Interviewer: The target is a streptococcal PTS sugar transporter subunit IIA: MFERHLVNFSQETYQNKYQVIESTGHLPNKHIDNADLYIQDVKEREDAVPTYIGFGIAIPHAVSEGVKEPFVIYRKLKEPLIWSEDSEKVSHIFMIGVPKDKGSKQHLKIISELSKSLMREDYRNQLLHAENEDSVYRLLQQIEERLS

The starting minibinder is: MEAKKKLKELKKLVDKIKEEYKDDEELQKKLKFLKKLIKNAERIAGKDEDLYEIAYEQLKEIFEVILEEQRKKNQ

Predicted structure:
């Protein structure tokens, strides 16, 4: 679910959240069968209720027929950007995908465990101040342990 | 459905806490997001009672974490 190559510090800047979602969904990912469908589903979900959660963090996500297995992509943006009308700038992205069939329970659990962790100030500060992808990956493994 | 009633009661409690702490901008953002998570969970669960119960328990846990962090700030 959390894999080292799904932890990415972006080398590019983006103008809006839709460009972020599109570029993130096109990262190499063996859990995605149809990237265009998954990206479209995330954009539609994001339009319904924006996923900014505070502290420079957004969690775009979808249940999608384009997804074969559950995954979480972490991405740190090179330049922060405004995510939604009522948001501050976002630098940290957790982009989540789950399969449409039998993925609803996993979807709820992944978002719940991620949200609980990010609401804890000490864990959140460690994650947001991590200096490299390896450090982020180790912190994400703590969340995955609670999911198994 | 008992899980739907419990989730309604959770929404009411969230609104009460939002009003009580309306001057705390960080808490307001966390509670606003929790309300968004509640709406999303209702969408996913649809009419499935087991999914509703799972959603309620998970959303309650998130709310408890939010309150726990708030108590640390008030010390």

Designer: All structures and outcomes here are computed predictions, not measurements, and real binding may differ.

Interviewer: Y21N changes a binder loop residue with no steady target contact. What's the verdict?

Designer: No real change in predicted binding. Asn21 makes no lasting contact either, so the starting design remains the current lead.

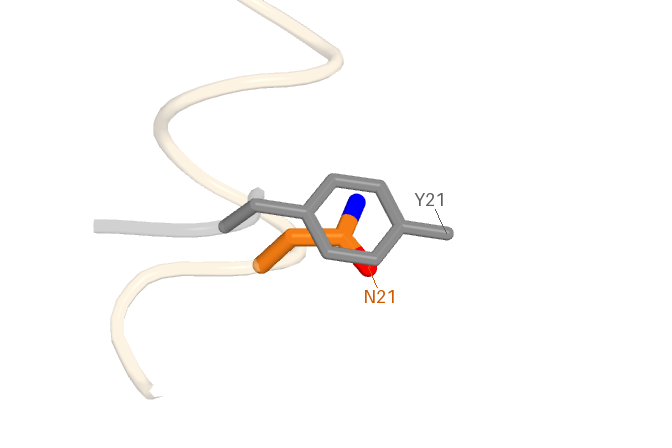
Y21N, with no target residue close enough to draw; close-ups show old side chains in gray, new in orange and target residues in blue. In every panel, a dashed line is a polar contact in that particular model; the text goes by what most predictions agree on, which may be fewer bonds.

Interviewer: The binder's Glu69, on helix 3, rests against target Arg120 and hydrogen-bonds to the Glu121 backbone. Is E69K bad news?

Designer: Yes, predicted binding suffers, so Glu69 stays. Lysine only grazes Glu121, and its positive charge may be unwelcome near Arg120.

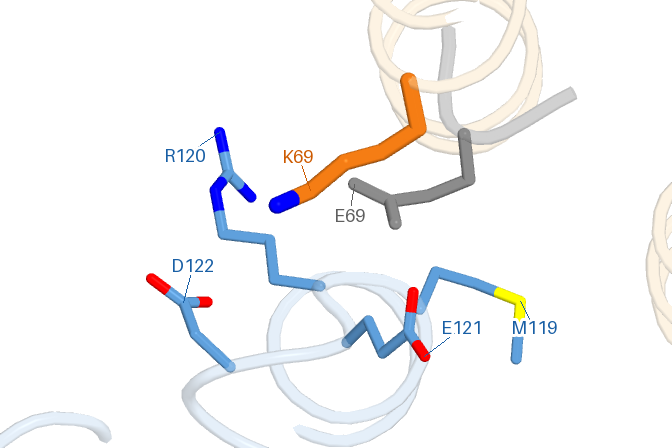
E69K beside target Arg120 and Glu121.

Interviewer: Ala41, on binder helix 2, just brushes target Leu108. How would you classify A41F?

Designer: Enhancing, by prediction, and it becomes the current lead. The ring lies against Leu108 and Ile111, probably covering hydrophobic surface that alanine cannot reach. Binder Gln58 also gains a hydrogen bond to target Ser112.

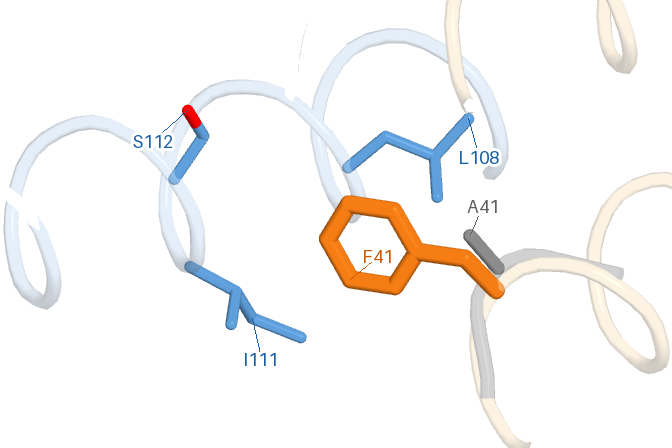
A41F with target Leu108, Ile111 and Ser112.

Interviewer: In the binder, Phe33 touches target Ile53, Ile59 and Met119, Phe41 covers Leu108 and Ile111, and Gln58 bonds to Ser112. Is F33L+F41Y+Q58N weaker or stronger?

Designer: Much weaker in the model, so it is dropped. Tyr41 and Asn58 both hydrogen-bond to Ser112, but Leu33 shifts toward the target's Tyr52–Phe55 loop and loses Ile59 and Met119. That lost packing could be the cost, though the changes aren't separated.

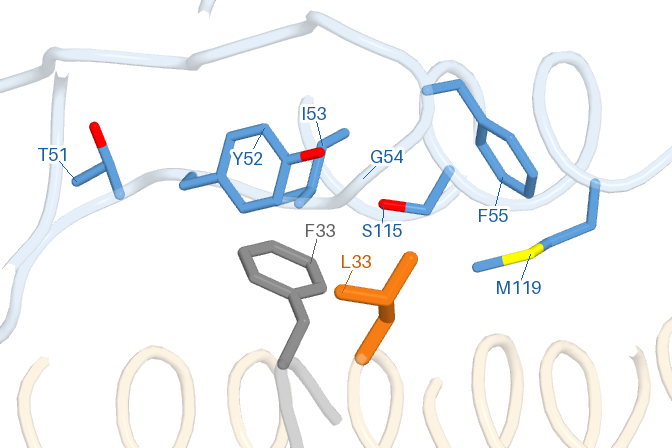
F33L near target Tyr52, Ile53, Phe55 and Met119.

Interviewer: Back to binder Glu69, beside target Arg120 and Glu121. Would E69G help or hurt?

Designer: Neither, in the prediction, and the current lead stands. Glycine gives up those contacts, which suggests lysine's penalty comes from what it adds rather than from losing glutamate.

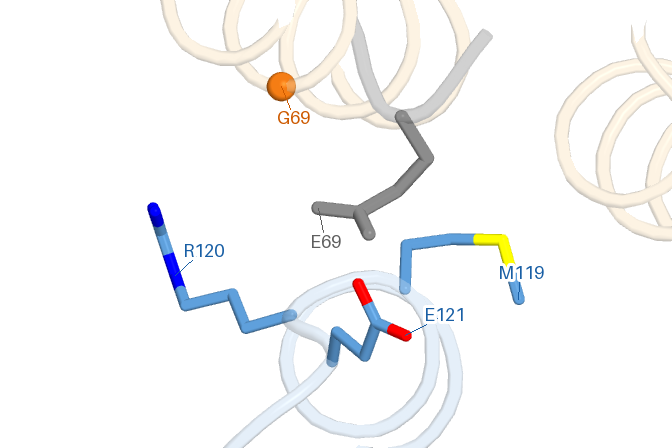
E69G near target Arg120 and Glu121.

Interviewer: Binder Glu61 forms a salt bridge with target Lys116 but sits near Glu113. Your verdict on E61D?

Designer: Predicted binding barely moves, so Glu61 stays. The shorter aspartate hardly reaches Lys116; losing the attraction may be offset by escaping Glu113's like charge.

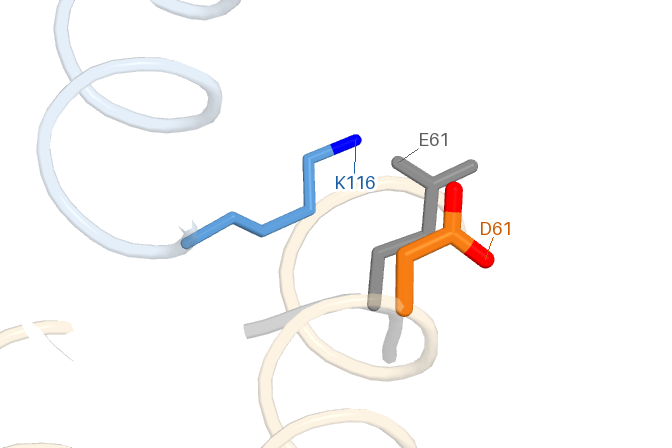
E61D beside target Lys116.

Interviewer: Binder Lys36 touches target Val49, Lys39 has no steady partner, and Ala55 grazes Leu108. Is K36R+K39L+A55K bad news?

Designer: No, the prediction is neutral, and none is kept. Arg36 lies against Tyr52 and Ile53, while Leu39 and Lys55 only skim Val49 and Leu108, respectively, perhaps too lightly to matter.

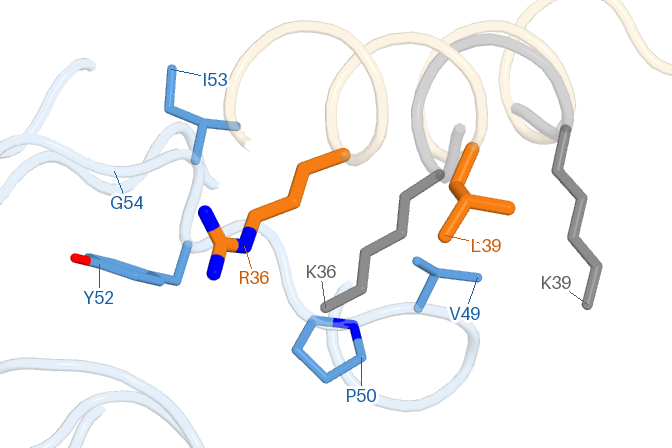
K36R and K39L near target Val49, Tyr52 and Ile53.

Interviewer: On binder helix 3, Ile54 touches target Lys105, and Ile62 meets Ser112, Ser115 and Lys116. How does I54Y+I62V classify?

Designer: As enhancing predicted affinity, so both join the current lead. Tyr54 spans Lys105, Leu108 and Lys109, while the smaller Val62 keeps isoleucine's partners. An aromatic ring plausibly suits the lysines' hydrocarbon stems, but either change could contribute.

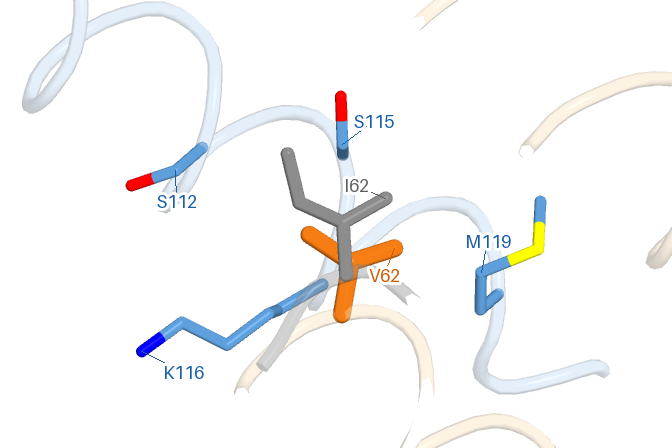
I62V facing target Ser112, Ser115 and Lys116.

Interviewer: Binder Phe33 now touches target Ile53, Phe55, Ser115, Leu118 and Met119. Our Lys36 meets Tyr52 and Ile53, and our Leu37 grazes Ile111 and Ser115. Is F33Y+K36F+L37F weaker or stronger?

Designer: Far weaker, the model predicts, and it is discarded. Phe37 reaches Ile53, Ile59, Ile111 and Ser115, but Tyr33 retains only Ile53 of its former partners, and Phe36 moves to Val49. Crowding or the added hydroxyl may displace the ring at 33.

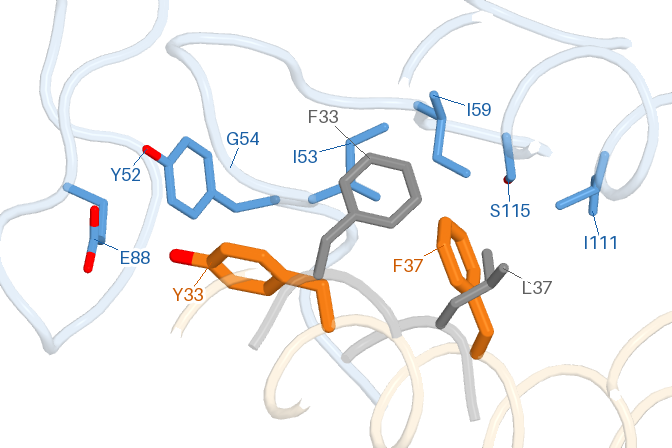
F33Y and L37F near target Ile53, Ile59, Ile111 and Ser115.

Interviewer: Binder Leu37 brushes target Ile111 and Ser115, and our Val65 sits against Lys116 and Arg120. Does L37V+V65E help or hurt?

Designer: It hurts predicted binding badly, so neither is kept. Val37 touches Ser115, but Glu65 finds no steady partner despite the positive charges nearby. I suspect their hydrocarbon stems favor a nonpolar neighbor, though Val37 may share the blame.

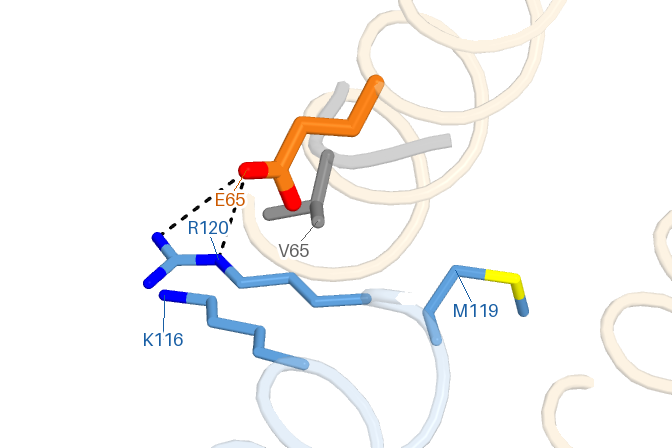
V65E near target Lys116, Met119 and Arg120.

Interviewer: On binder helix 2, Lys32 has no steady contact, Lys36 touches target Tyr52 and Ile53, and Asn40 hydrogen-bonds to Arg45. What's the verdict on K32R+K36R+N40Q?

Designer: Stronger predicted binding, making this the current lead. Arg32 stays free, Arg36 adds a salt bridge to Glu88, and Gln40 bonds to the Pro50 backbone and touches Thr51. Glutamine's extra reach may matter, since K36R also appears in a neutral variant, but no change is isolated.

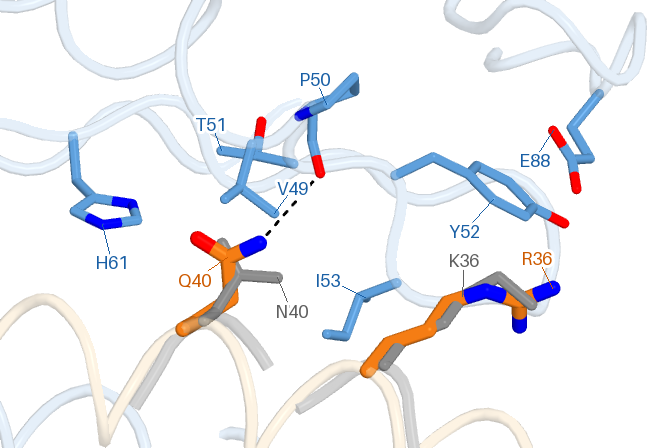
N40Q and K36R with target Pro50, Thr51, Tyr52, Ile53 and Glu88.

Interviewer: Binder Leu7, on helix 1, has no steady contact; our Lys30 touches target Met119, and our Phe41 meets Leu108, Ile111 and Ser112. Is L7I+K30S+F41M bad news?

Designer: No, it's predicted to be neutral, and the current lead holds. Ile7 stays clear, Ser30 grazes Phe55 and Met119, and Met41 keeps only Leu108. A sizable hydrophobic side chain may suffice at 41.

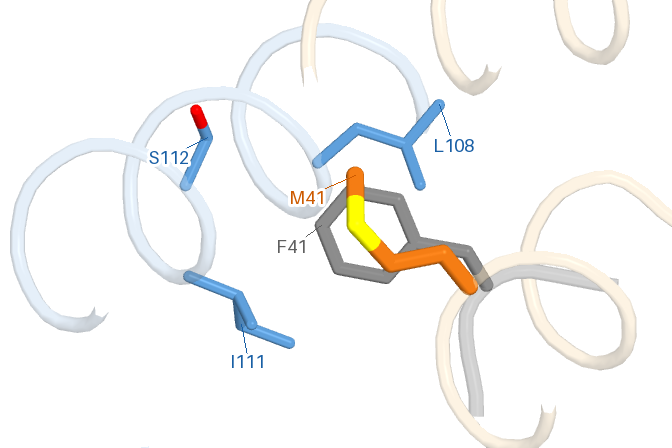
F41M beside target Leu108, Ile111 and Ser112.

Interviewer: Binder Arg43 touches target Val49, close to Arg45's like charge, and our Leu51 meets Ser104, Lys105 and Leu108. How would you classify R43V+L51D?

Designer: Neutral in the model, so it isn't adopted. Val43 nestles against Arg45 and Val49, while Asp51 hydrogen-bonds to Ser104 and pairs with Lys105. Those gains may merely offset lost packing on Leu108 and the cost of shedding water.

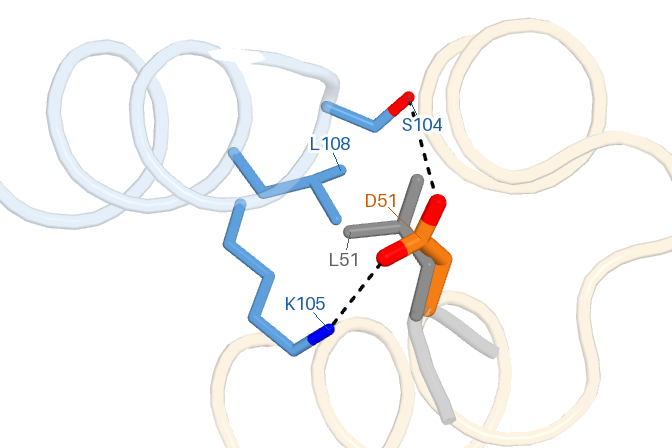
L51D with target Ser104, Lys105 and Leu108.

Interviewer: Binder Leu37 now rests on target Ile53. Would L37T bind more weakly or more strongly?

Designer: Predicted binding is roughly equal, so leucine stays. Threonine still touches Ile53. Tolerance of this valine-sized residue points toward V65E as the earlier pair's problem.

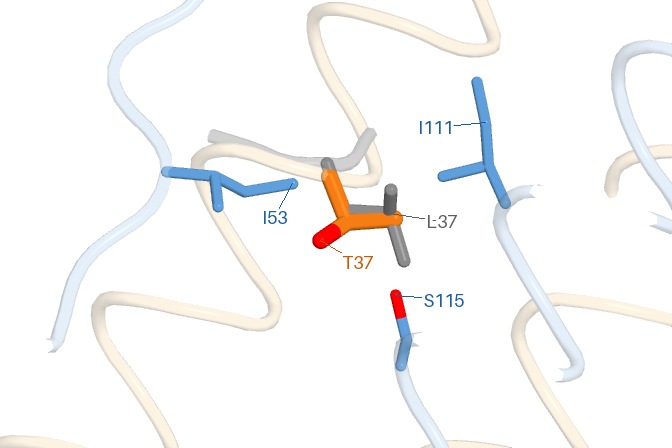
L37T near target Ile53, Ile111 and Ser115.

Interviewer: Binder Asp50 forms a salt bridge with target Lys105. Does D50S help or hurt?

Designer: Neither, by prediction, and Asp50 stays. Serine loses the contact, so the bridge is probably worth little, as is common for charge pairs exposed to water.

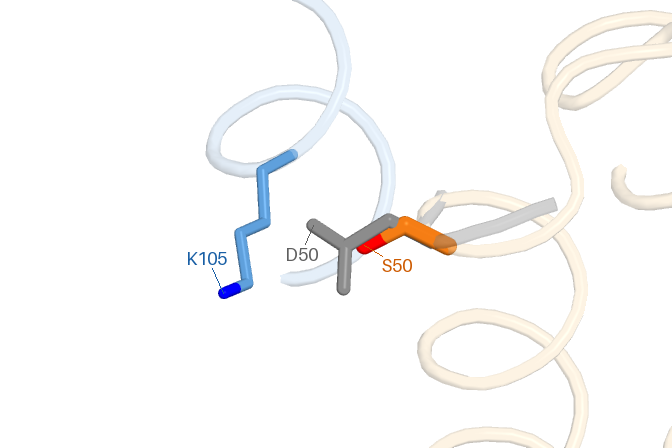
D50S beside target Lys105.

Interviewer: Binder Arg43 lies by target Arg45 and Val49, and our Glu61 pairs with Lys116, near Glu113. Your verdict on R43L+E61L?

Designer: No real change is predicted, and neither is kept. Leu43 rests on Arg45 and Val49, while Leu61 hardly touches Lys116. Removing two repulsions may just balance losing the salt bridge.

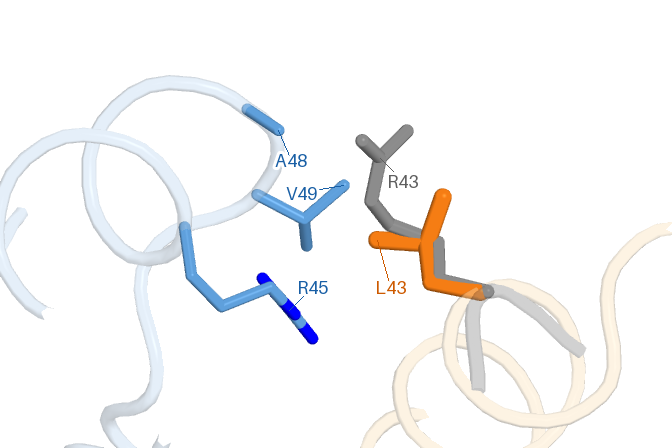
R43L with target Arg45, Ala48 and Val49.

Interviewer: Which design comes out best?

Designer: The one carrying K32R+K36R+N40Q+A41F+I54Y+I62V, with a confidently modelled interface and far better predicted binding than the start: MEAKKKLKELKKLVDKIKEEYKDDEELQKKLRFLKRLIKQFERIAGKDEDLYEYAYEQLKEVFEVILEEQRKKNQ

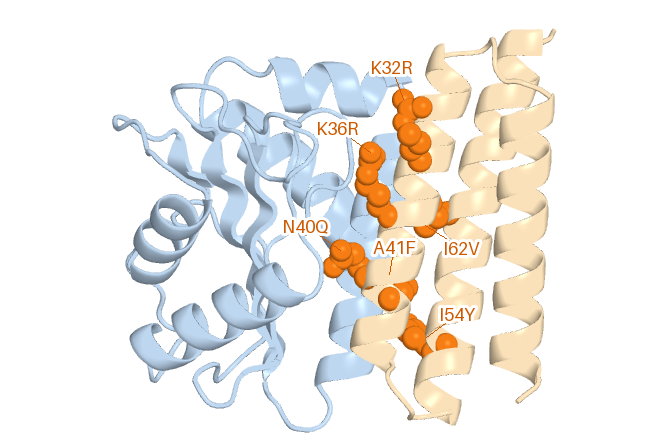
The final complex, with the target pale blue, the binder pale orange and changed side chains as orange spheres.

Interviewer: What does this target want from a binder?

Designer: The predictions favor hydrophobic packing from helices 2 and 3. That means a large nonpolar residue at binder position 41 against target Leu108 and Ile111, and Phe33 against Ile53, Phe55, Leu118 and Met119. They also favor binder Tyr54 over target Lys105 and Lys109, with compact valines at 62 and 65 along the stretch from Ser112 to Arg120. Long polar side chains at binder 36 and 40 suit the target's Pro50–Ile53 loop. Apart from position 41, these preferences rest on combined changes.

The salt bridges from binder 36, 50 and 61 look dispensable, since neutral variants lose each of them. The predictions argue against lysine at 69 and, less certainly, against glutamate at 65, replacing Phe33 or crowding it with more rings.